Researcher: The target is a flavodoxin from Eubacteriales, and the binder is an 83-residue minibinder.

Target sequence: MKTLIVYATKHGFSEKCSKLLKDKFSGEVVAINIKKDTIPNLSSFDNIIIGGSIYMGKIQKEIIKFCTENLNILKNKKIGLFICGMQKDNIETTLSNSFPVDLLYHASIKEYFGGEFILKNMNVTERFIVKMVAKIKEDVSSISEENINKFTKIMNGL

Starting design: SNEEKLEEIKLEFEGAKLLRKRLFKALKEADNENVKKQMKKFIKEASKAIKKFGKIIKDQKIDEKELKKIEETMLRVFLFVYQ

Folding the sequences together gives this model.
């Protein structure tokens, strides 16, 4: 069984989640950061996991573009979708804004893994907005191990 | 003190304006109609909050109940942008 993880991250949380996912699959697992890495040939993978962080109510555009451009081949694979963010309300709306409807219908699981704000990973303007508007003055990290384990079980066929 | 609260409110005001600016920029690049509708909604809410911050700063009078509502509005806008 060969698994591809395609993720997008601005501040590292989605990458952390992808590393945890990678450790939970047997067989060959390839994880790529879509913003830095070349996308491998999809035809050689049995499982494809696609995810990233939410900004402006949707997943990062590079992920949206990947899903749209490869929809036909993705519909022939076992698909897992994940999103990362700090608020788990409106997950269904966020998924609908983020992924093509055909891919959402096809996917074996769609899940929320949590989120974080790590202040040192933000630029000066972002830190100011986080501190002054959201009143967040210290690092916040909330990863859902339960949801990651559930996601992994379904993707492994358990 | 009241003066410390007013200085904090000035910083919140500046933060709210920066956050709204990000929404305006994102709206120009958006192509999903549902997302655009959400952006327009939050721009409107941010604009109302910014106007109310400005009035508090101008009048130098703090209504704690009104301030809490303004801050809750801006938190919802923040969560949309960064969540």

How does the binder sit?

Modeller: All structures and outcomes here are computed, and none has been tested by experiment. The binder uses three helices. Helix 1 lays Leu11, Leu18 and Leu19 along a hydrophobic target patch of Phe128, Ile129 and Met132, with salt bridges to the target's Glu126 and Lys135. Helix 2 hydrogen-bonds to target Asn97. Helix 3 sets Phe78 among nonpolar side chains, and its end pairs backbone to backbone with the target loop at Met56.

Researcher: The first edit is G15A, in helix 1. The glycine only grazes target Phe128, Ile129 and Val133. What does a methyl group do?

Modeller: Predicted affinity is higher, and this design becomes the running best. Ala15 rests against the target's Phe128 and Met132, and binder Phe78 now reaches target Val133. The methyl probably fills a small hydrophobic gap, and alanine also favors a helix more than glycine does.

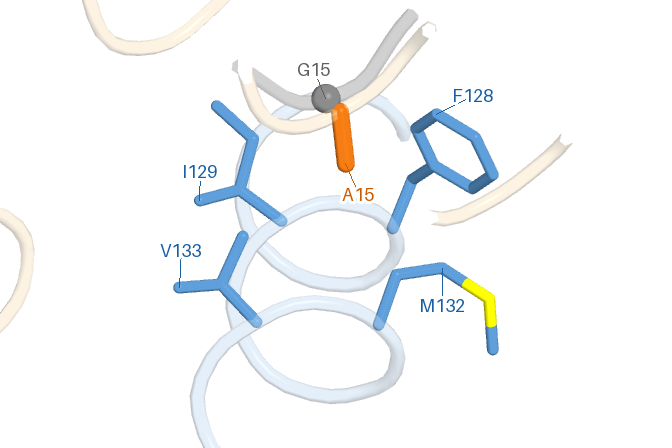
G15A beside target Phe128, Ile129, Met132 and Val133, with the old side chain in gray, the new one in orange and target residues in blue. Here and below, any dashes link polar atoms that lie close in one sampled model; the description keeps to bonds found in a majority of the models.

Researcher: What about L79N, in helix 3, where the leucine lies against target Gln87?

Modeller: The prediction is essentially unchanged, so the edit is not kept. Asn79 also lies against Gln87. Binder Gln83 gains a hydrogen bond to that residue's backbone, while binder Arg22 loses its salt bridge to target Glu126. With a polar neighbour, this position seems not to need a hydrophobic side chain.

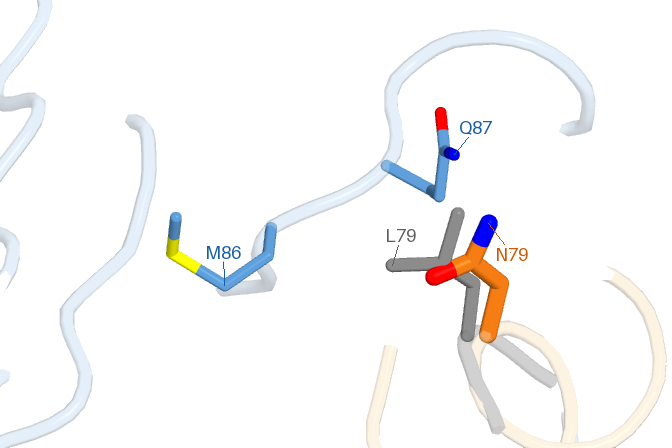
L79N with target Met86 and Gln87.

Researcher: Binder Phe78 touches the target's Phe117, Ile129, Val130, Val133 and Ala134. How does F78R fare?

Modeller: It scores far below the running best. The arginine retains only Phe117 and Val133, and binder Val81 loses its backbone hydrogen bond to target Met56. The likely cost is trading a well-fitted ring for a charge in a nonpolar pocket, where it has little to pair with.

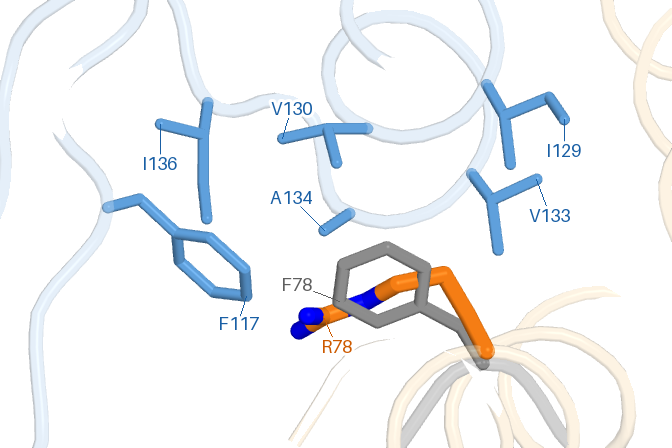
F78R among target Phe117, Ile129, Val130, Val133, Ala134 and Ile136.

Researcher: E71D shortens a helix 3 glutamate that forms a salt bridge with target Lys135. Does the length matter?

Modeller: The edit is predicted to be harmless, but brings no gain and is left out. Asp71 hardly reaches the lysine, and binder Glu8 loses its bridge to it too. These ion pairs apparently add little, as is common where water competes for the charges.

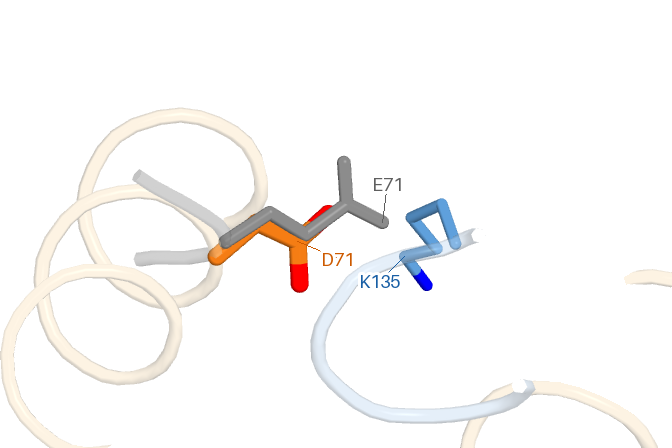
E71D near target Lys135.

Researcher: Binder Asn32 sits in a loop, just brushing target Asn97. What happens with N32D?

Modeller: That design comes out behind in the prediction. Asp32 forms a salt bridge with target Lys58, but binder Val35 leaves target Asn97, and the backbone bond from binder Val81 to target Met56 goes. The new pairing may pull the binder slightly out of its seat.

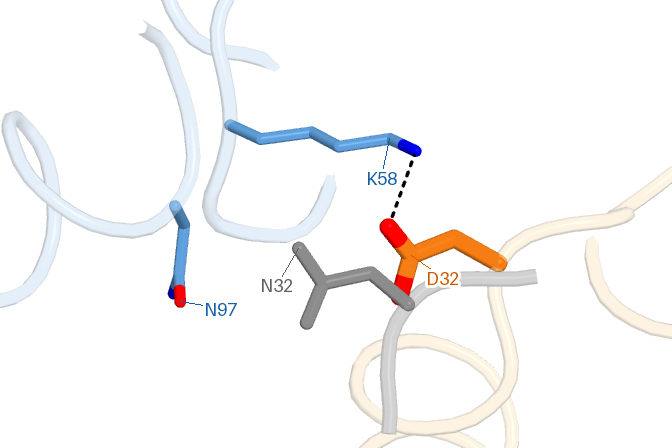
N32D with target Lys58 and Asn97.

Researcher: R22L replaces the helix 1 arginine that pairs with target Glu126. What is the result?

Modeller: It is expected to be a stronger binder, and takes over as the running best, with G15A retained. Leu22 makes only light contact with the target's Tyr55, Met56 and Ile129. Binder Val81 gains contact with Tyr55, though binder Phe80 gives up its backbone bond to Met56. The surroundings are largely hydrophobic, so leucine may suit them better than a long charged chain, even at the price of a salt bridge.

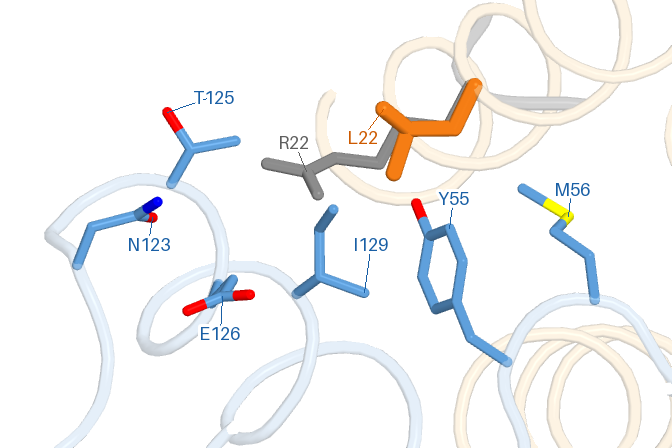
R22L with target Tyr55, Met56, Glu126 and Ile129 among the residues drawn.

Researcher: So binder Val81 now touches target Tyr55 and Met56, and bonds to the Met56 backbone. And with V81M?

Modeller: Predicted affinity is much lower. Met81 keeps the backbone bond and the Met56 contact, but loses Tyr55. Binder Leu23 also comes away from Met56, and binder Tyr82 from target Glu126. I infer that the space fits a compact side chain, and a longer one disturbs its neighbours.

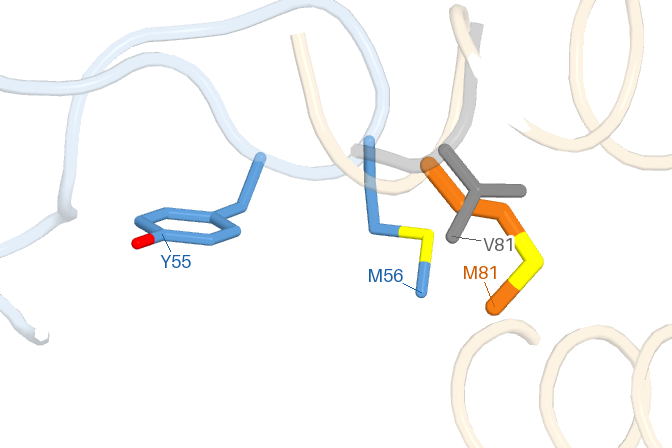
V81M against target Tyr55 and Met56.

Researcher: E71R reverses the charge on the binder glutamate that pairs with target Lys135. How does that compare?

Modeller: It scores level with the running best and is not adopted. Arg71 puts a positive charge close to the lysine with no evident penalty. Both side chains are flexible, and water probably screens the repulsion.

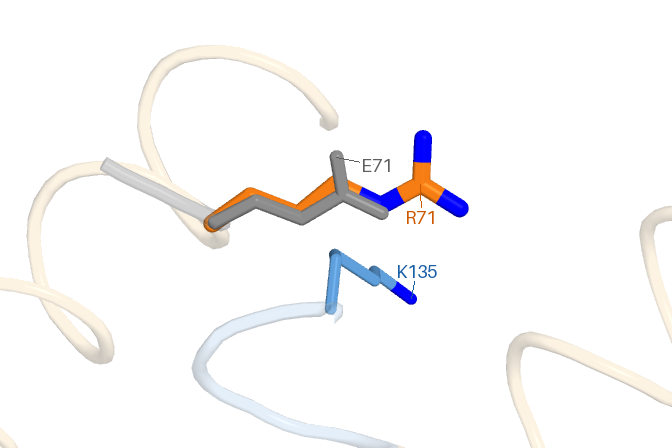
E71R near target Lys135.

Researcher: E71D comes up again, now with Leu22 in the binder. Glu71 still starts out paired with target Lys135. What happens this time?

Modeller: Again the prediction hardly moves, and Glu71 stays. As before, the aspartate only skims the lysine and binder Glu8 loses its bridge. Glutamate, aspartate and arginine all appear acceptable here.

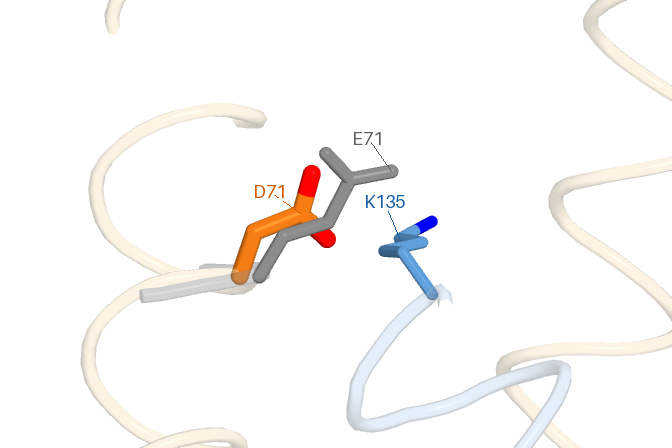
E71D and target Lys135, in the design carrying Leu22.

Researcher: Binder Ala16, in helix 1, has only a faint contact with target Val133. What does A16P do?

Modeller: It is predicted to be very harmful. Pro16 has no lasting target contact. Binder Leu11 loses target Phe128 and Met132, and binder Glu8 loses target Lys135. Proline lacks the backbone NH that a helix needs, so it probably bends helix 1 and lifts its first turns away. Gains at binder Phe80 and Tyr82 do not compensate.

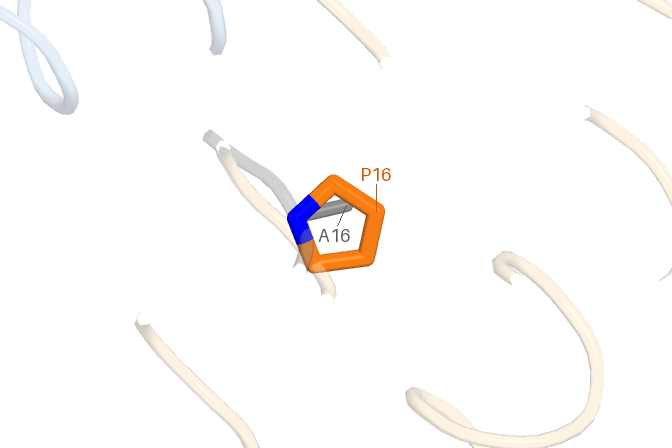
A16P, with no target residue close enough to be drawn.

Researcher: In helix 2, Gln38 hydrogen-bonds to target Asn97. How about Q38R?

Modeller: This design scores below the running best. The bond to Asn97 is gone, and Arg38 merely grazes the target's Gly57 and Asn90. Binder Phe80 also loses a backbone bond to Gly57, and binder Tyr82 its contact with target Glu126. Glutamine seems to have the reach to meet Asn97, whereas the longer arginine finds no firm partner.

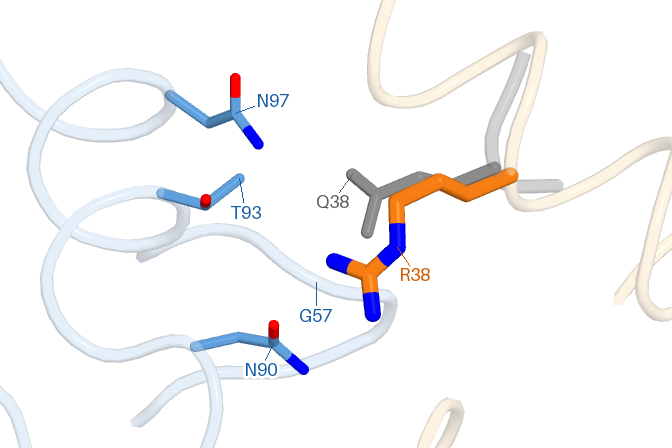
Q38R with target Gly57, Asn90, Thr93 and Asn97.

Researcher: A15M enlarges the binder alanine that rests on target Phe128 and Met132. Where does that land?

Modeller: Far behind in the prediction. Met15 touches Phe128 and target Ile129, but no longer Met132. Binder Glu14 and Leu18 lose Phe128, and binder Phe78 loses target Val133, despite some new contacts elsewhere. The gap probably has room for a methyl and little more, so methionine wedges the surfaces apart.

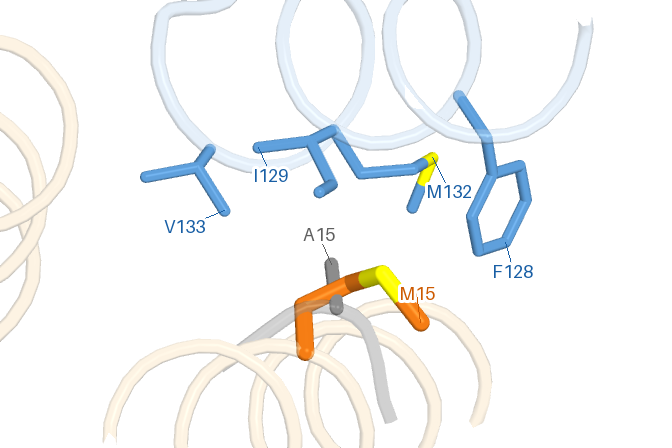
A15M beside target Phe128, Ile129, Met132 and Val133.

Researcher: L79N returns, this time alongside R22L. Binder Leu79 still lies against target Gln87. What is the outcome?

Modeller: The design comes out ahead in the prediction and becomes the running best. Asn79 stays against Gln87, and binder Tyr82 loses contact with target Glu126. Those contacts do not explain the gain. An amide may suit its polar neighbour, but the same edit was neutral earlier, so any benefit may depend on Leu22 or reflect variation between predictions.

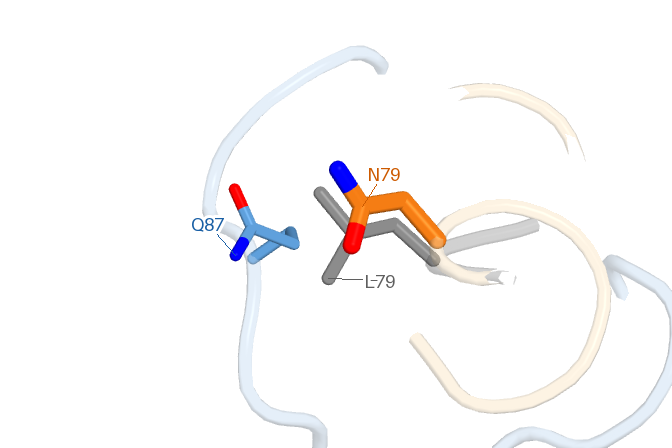
L79N next to target Gln87, in the design carrying Leu22.

Researcher: Binder Tyr82, at the end of helix 3, sits against target Tyr55 and Phe117. What follows from Y82R?

Modeller: It is expected to be a much weaker binder. Arg82 hydrogen-bonds to target His11 and still touches Phe117, but loses Tyr55. Its binder neighbours slip too: Phe80 loses its backbone bond to target Gly57, Val81 leaves Tyr55, and Gln83 leaves target Gln87. A ring among the target's aromatic residues probably steadies this whole stretch.

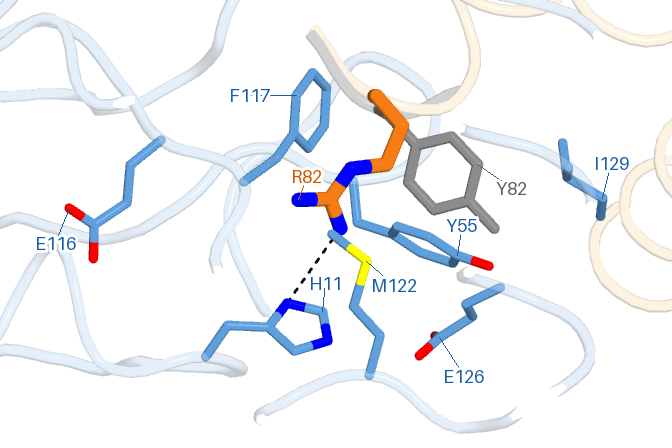
Y82R with target His11, Tyr55, Phe117 and other nearby residues.

Researcher: And Y82F, which removes just the hydroxyl from that tyrosine against target Tyr55 and Phe117?

Modeller: Predicted affinity is about the same, so tyrosine stays. Phe82 keeps both aromatic contacts and adds one with target Glu126. Taken with the arginine result, this suggests that the ring matters and the hydroxyl is dispensable.

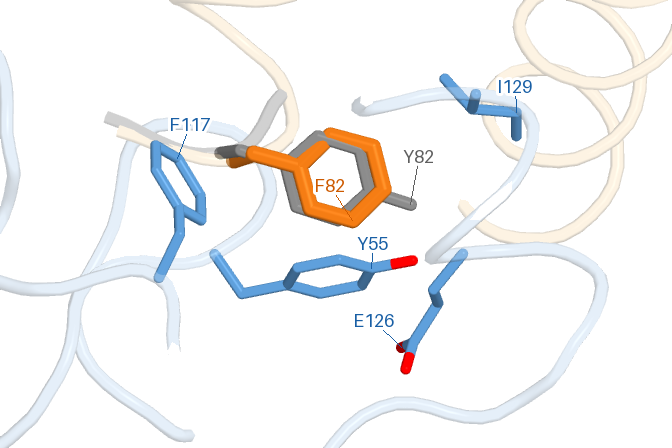
Y82F with target Tyr55, Phe117, Glu126 and Ile129.

Researcher: Which design is best overall?

Modeller: The one carrying G15A/R22L/L79N. It scores far above the start, and its interface is predicted with confidence. In it, binder Gln83 also hydrogen-bonds to target Thr94 and to the backbone of target Met86 and Gln87.

Final design: SNEEKLEEIKLEFEAAKLLRKLLFKALKEADNENVKKQMKKFIKEASKAIKKFGKIIKDQKIDEKELKKIEETMLRVFNFVYQ

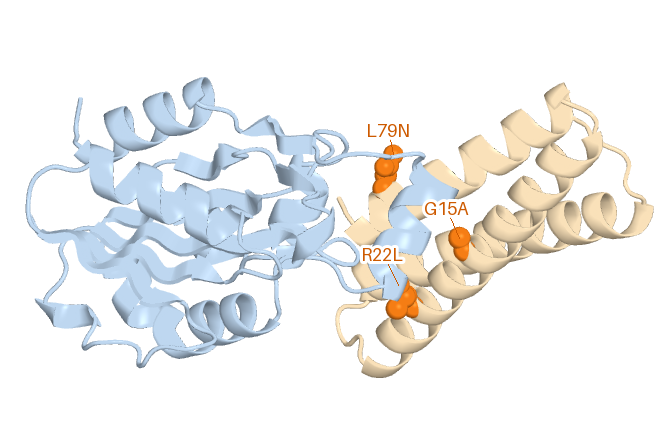
The whole final complex, with the target in pale blue, the binder in pale orange and the side chains that differ from the start as orange spheres.

Researcher: What does this target want from a binder, then?

Modeller: The predictions favor closely fitted nonpolar side chains over extra charges. Against the target helix running from Phe128 to Ala134, they favor an unbroken binder helix 1, with alanine at position 15 among its leucines, and the ring of Phe78 from helix 3. Near target Tyr55, Met56 and Phe117, they favor binder Leu22, a compact Val81 and an aromatic ring at 82, with the backbone paired to the target loop.

On the polar side, they favor binder Gln38 facing target Asn97, the neutral Asn32 and, less certainly, Asn79 beside target Gln87. Binder position 71 tolerates either charge. The predicted hazards in the binder are methionine at 15 or 81, proline at 16, arginine at 38, 78 or 82, and a new salt bridge that comes at the expense of existing contacts, as with aspartate at 32.